Designing a minibinder for a peptidylprolyl isomerase

This site on a Myxococcales peptidylprolyl isomerase mixes nonpolar side chains with charged groups and exposed backbone. A binder must cover the greasy surface while compensating any polar group it cuts off from water. All structures and outcomes here are computed, and none has been measured.

The target, possibly one domain of the full protein, is: MSERLRDAAIALGVAFGLGGCVLSTHTPPGTPPDVPEPPPATPVAEEDTGPRTIRARHVLVSFAGGTRAASYVTRTREEAYARASEIREQILAGEDFAEIAREYSDDRGSAQVGGELGEFKRNQMVKPFADAAFALEPGGVSEVIESEFGFHVIQRTE

The starting 65-residue binder is: MNNMKAYLLYFKDDGKETMIAGLVESDKDKDEITDEEIREMVRSRILYPPDYEFDVDDVELKEVN

Each round makes substitutions in the incumbent, the best binder so far, and they carry forward only if the variant replaces it.

Binder P49, in a loop, rests against target M125. What does P49L do? Predicted binding is essentially unchanged, and the incumbent stays. Leucine only grazes target Q124, apparently offering no advantage over proline.

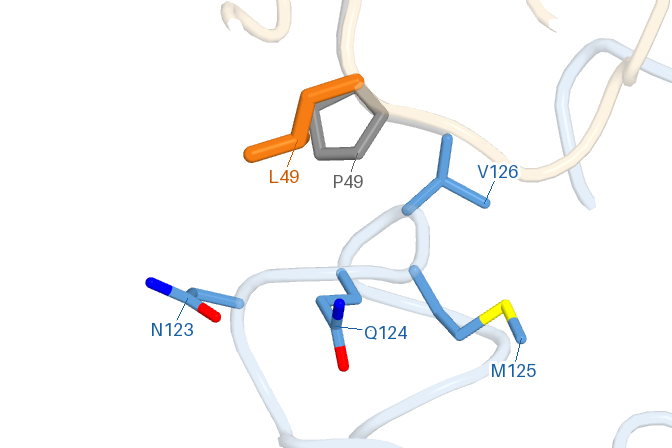
P49L is shown with target N123, Q124, M125 and V126, with the old side chain gray, the new one orange and the target blue. In every panel, a dashed line is a polar contact in that particular model; a bond that most other predictions lack is treated as absent in the text.

Binder I20 lies against target E116, L117 and G118, while binder Y52 hydrogen-bonds to target Q124. How does I20L/Y52H fare? Computed binding holds level, so neither is kept. Leucine meets target S110 and retains a backbone bond to target L117, while histidine touches target N123. The new packing may offset contacts lost here and elsewhere.

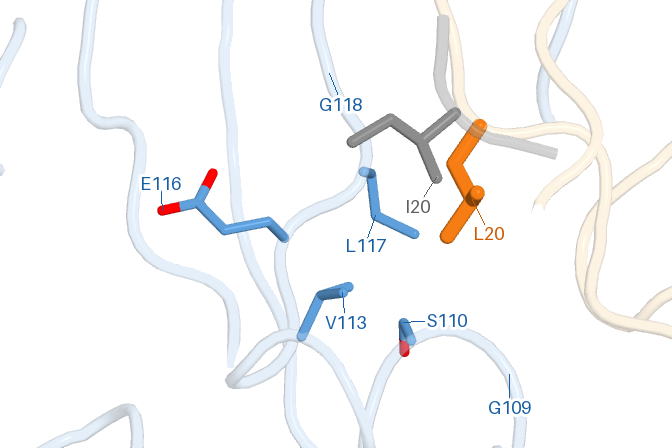
I20L is shown with target G109, S110, V113, E116, L117 and G118.

Binder loop residue L47 nestles among target H58, L117, M125 and F129, while its neighbor Y48 only skims the target. What follows from L47G/Y48L? Predicted binding is far weaker, with no reliable placement of the binder. Glycine probably empties a hydrophobic pocket and loosens the loop, though Y48L may contribute.

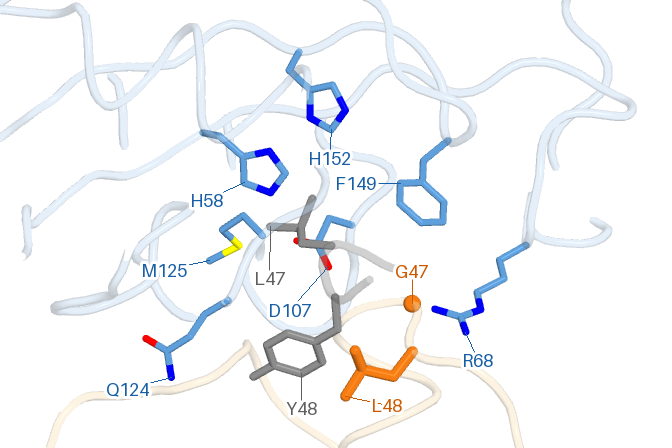
L47G/Y48L is overlaid on the earlier pose, with target H58, R68, D107, Q124, M125, F149 and H152.

Binder A21, in a loop, has no lasting contact, and binder Y48 brushes target Q124, V126 and F149. What about A21P/Y48I? Computed binding goes up, making this the incumbent. Proline meets target L117, isoleucine stays peripheral, and the binder's second strand rearranges its bonds to target E119. Proline may stiffen the loop, but neither substitution can be credited alone.

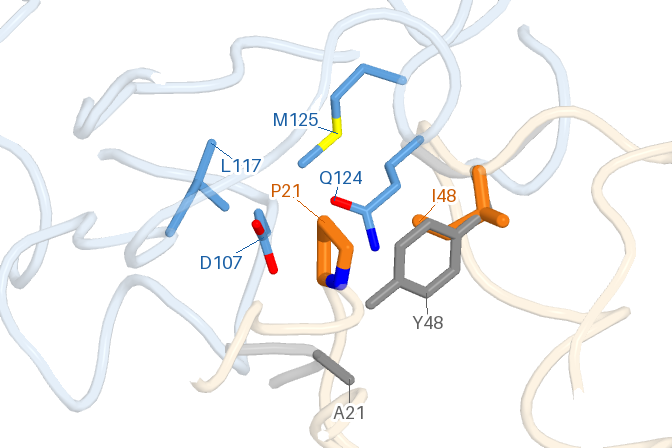
A21P/Y48I is shown with target D107, L117, Q124 and M125.

Binder R45 now only grazes target R68, and binder L47 contacts target M125, F129, F149 and H152. How does R45Y/L47F compare? The calculation disfavors it. Tyrosine hydrogen-bonds to target D107, and phenylalanine reaches target H58 and D107, but some second-strand contacts disappear. The bulky rings may disturb the fit elsewhere.

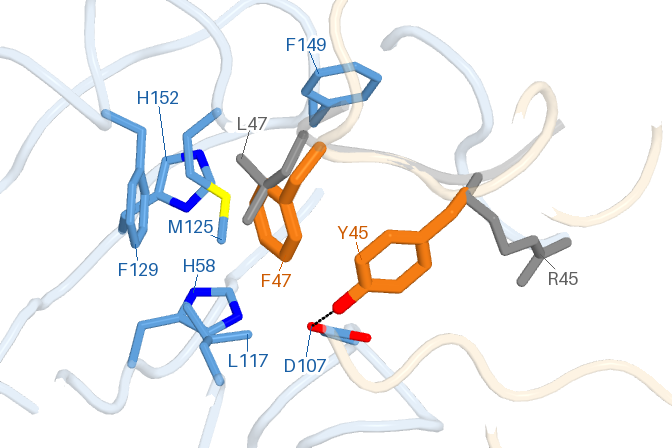
R45Y/L47F is shown with target H58, D107, L117, M125, F129, F149 and H152.

Binder D13, on the first strand, forms a salt bridge with target K121, and the helical backbone of binder S44 bonds to target R68. What does D13E/S44N bring? Predicted binding is stronger, and both substitutions join the incumbent. The same interactions persist, so the contacts do not explain the gain.

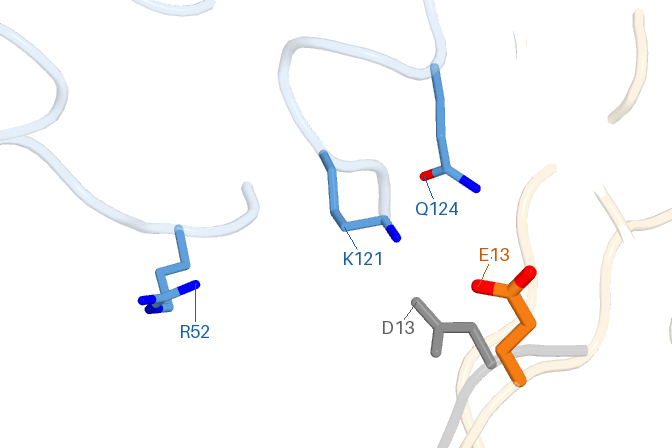
D13E is shown with target R52, K121 and Q124.

Binder loop residue I46 presses against target R68, D107 and F149, and binder Y52 against target N123 and Q124. What happens with I46N/Y52K? Computed binding drops sharply, and no dependable complex emerges. Losing isoleucine's nonpolar surface, tyrosine's ring and hydrogen bond, or both is the likely cause.

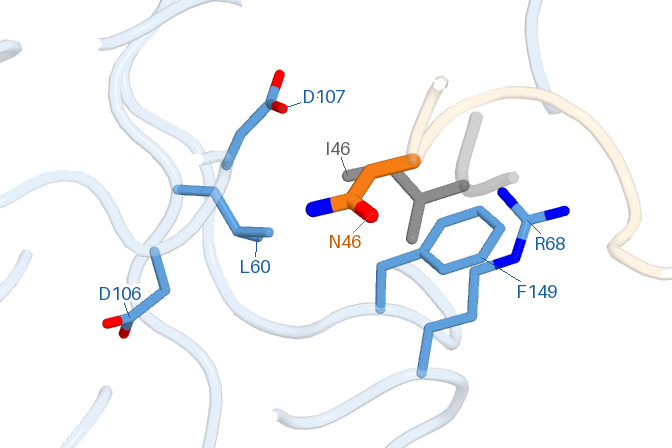
I46N is shown with target L60, R68, D106, D107 and F149.

Binder T18 hydrogen-bonds to the backbone of target E119, while binder L47 occupies the pocket. What is the effect of T18L/L47V? The predicted effect is strongly negative. The binder shifts, the threonine's bond is lost, and valine keeps target M125 and F129 but misses H152. Both the missing hydroxyl and the shorter reach could matter.

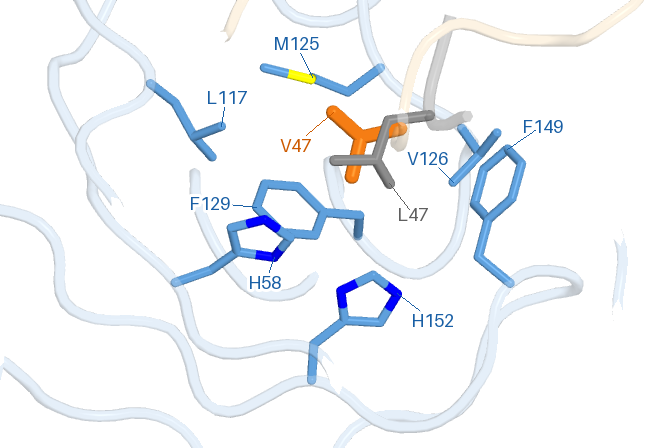
L47V is shown with target H58, L117, M125, V126, F129, F149 and H152.

Binder L8, on the first strand, covers target G109, and binder I48 lightly touches target Q124, M125 and V126. Where does L8S/I48F lead? Predicted binding is much weaker. Serine makes no lasting contact, and phenylalanine remains marginal. Uncovering the target glycine may be costly, though this round cannot separate that from the added ring.

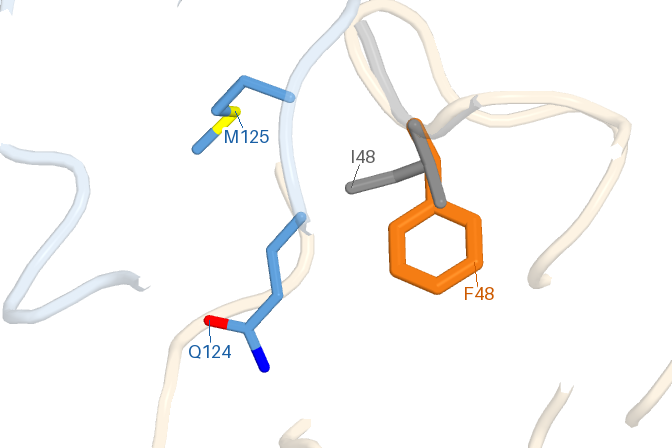
I48F is shown with target Q124 and M125.

Binder R45, in the loop after the helix, makes only passing contact with target R68. What does R45K do? Computed binding goes down. Lysine keeps both the positive charge and the faint contact, leaving no evident explanation.

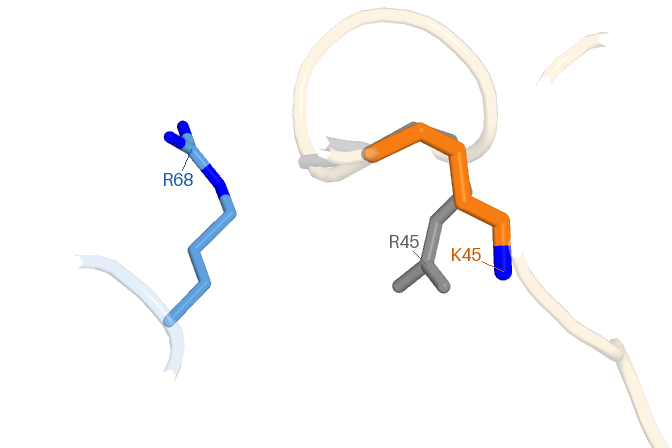
R45K is shown with target R68.

Binder P21 leans on target L117, and binder R45 sits near target R68. How does P21Q/R45E fare? It is heavily disfavored by the calculation. Glutamine loses the packing, and glutamate scarcely engages target R68 despite its opposite charge. Second-strand bonds also rearrange, perhaps because proline no longer constrains the adjoining loop.

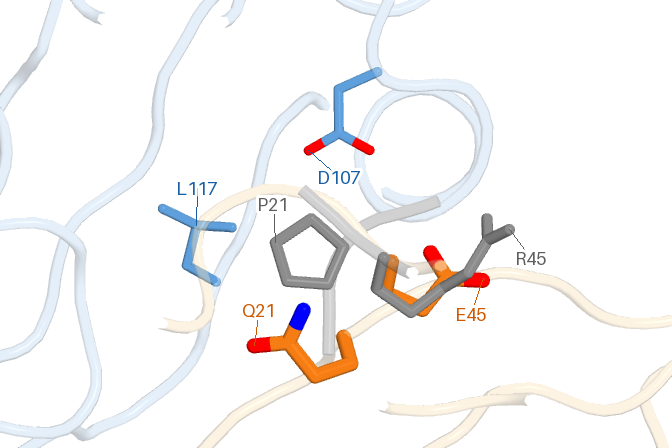
P21Q/R45E is shown with target D107 and L117.

Binder E17 pairs backbone to backbone with target E119, and binder I48 skims target Q124, M125 and V126. What comes of E17N/I48D? Predicted binding is far weaker, and the binder's position becomes uncertain. Asparagine may suit a strand poorly, or aspartate may be costly beside nonpolar target residues.

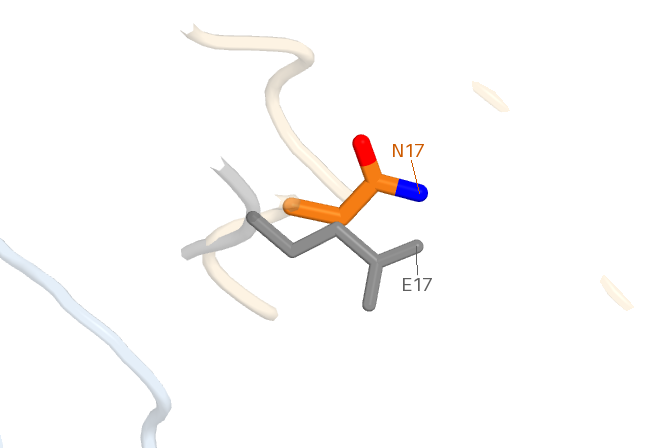
E17N is overlaid on the earlier pose, with no target residue close enough to draw.

Binder T18 contacts target E119, F120 and Q124, while binder M19 spreads over target G109, S110, V113 and L117. What about T18G/M19S? The predicted effect is negative. Glycine makes little contact, serine bonds to the backbone of target E119, and binder I20 takes over the pairing with target L117. The strand seems to slip, possibly because smaller side chains hold it less firmly.

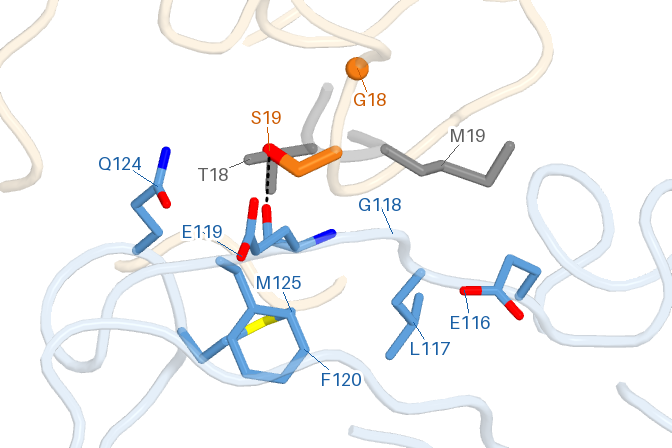
T18G/M19S is shown with target E116, L117, G118, E119, F120, Q124 and M125.

Binder R45 still only brushes target R68. How does R45S compare? Computed binding goes up greatly, and this variant becomes the incumbent. The serine's backbone hydrogen-bonds to target R68, although binder P21 and L23 lose some packing. A small, uncharged side chain plausibly lets the target arginine approach without repulsion or crowding.

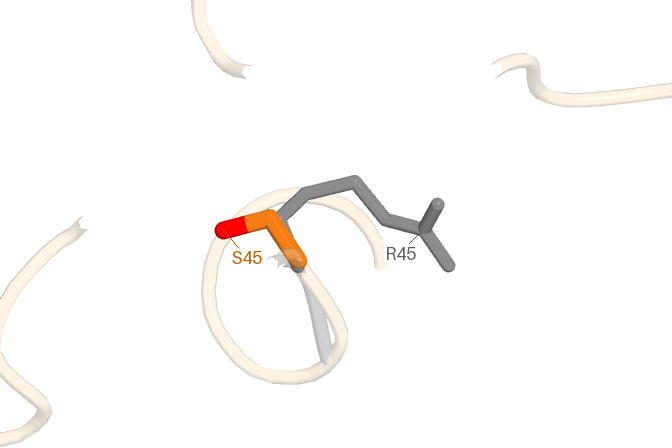
R45S is shown with no target residue close enough to draw.

Binder R43, in the helix, also bonds to target R68 through its backbone. What does R43L change? Predicted binding is about the same, so arginine stays. Leucine preserves the bond, and binder E13 gains one to target Q124. The side chain at 43 may matter little because the backbone makes the contact.

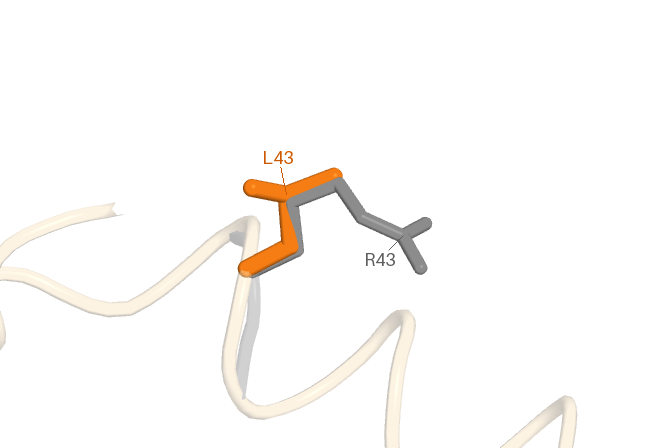
R43L is shown with no target residue near enough to include.

Binder P21 now lightly touches target D107 and L117, and binder P49 rests on target Q124, M125 and V126. What follows from P21D/P49G? Computed binding falls steeply. Aspartate sits near the like charge of target D107, and glycine trades packing for a backbone bond to target Q124. Repulsion and floppier loops are both plausible causes.

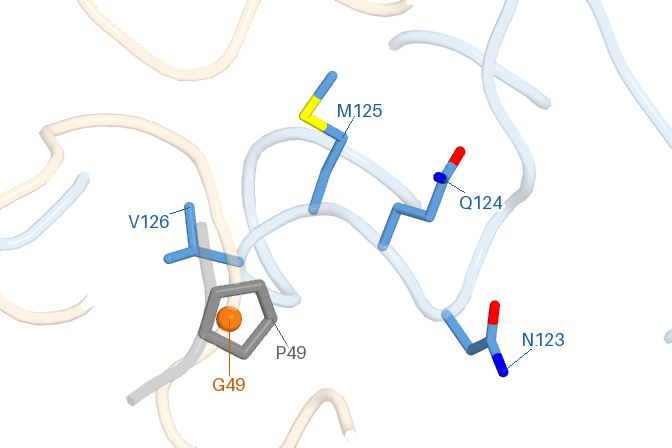
P49G is shown with target N123, Q124, M125 and V126.

The best design overall carries D13E/A21P/S44N/R45S/Y48I, and its predicted binding is far stronger than the starting binder's, with a confidently modelled interface. Its sequence is: MNNMKAYLLYFKEDGKETMIPGLVESDKDKDEITDEEIREMVRNSILIPPDYEFDVDDVELKEVN

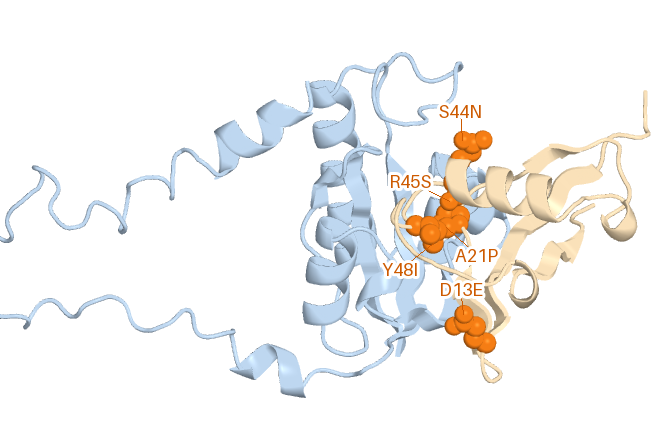
The whole final complex is shown with the target pale blue, the binder pale orange and the side chains that differ from the start as orange spheres.

The predictions favor a binder with a hydrophobic loop: leucine at 47 in the pocket of target M125, F129, F149 and H152, and isoleucine at 46 against target F149, supported by binder Y52 at target Q124. They also favor a strand held along target L117 to E119 by the binder's E17 backbone, hydrogen-bonding T18 and long, nonpolar M19, with binder L8 covering target G109. Target R68 is best met by the backbone of binder positions 43 to 45, with small, neutral serine at 45 giving the clearest single gain. An acidic residue at binder position 13 pairs with target K121.

The predictions disfavor a positive charge at binder position 45. On the less certain evidence of paired substitutions, they also disfavor shrinking or enlarging binder L47, making positions 8, 19 or 46 polar, placing aspartate at 48, and exchanging the proline at 21 for a polar or acidic residue.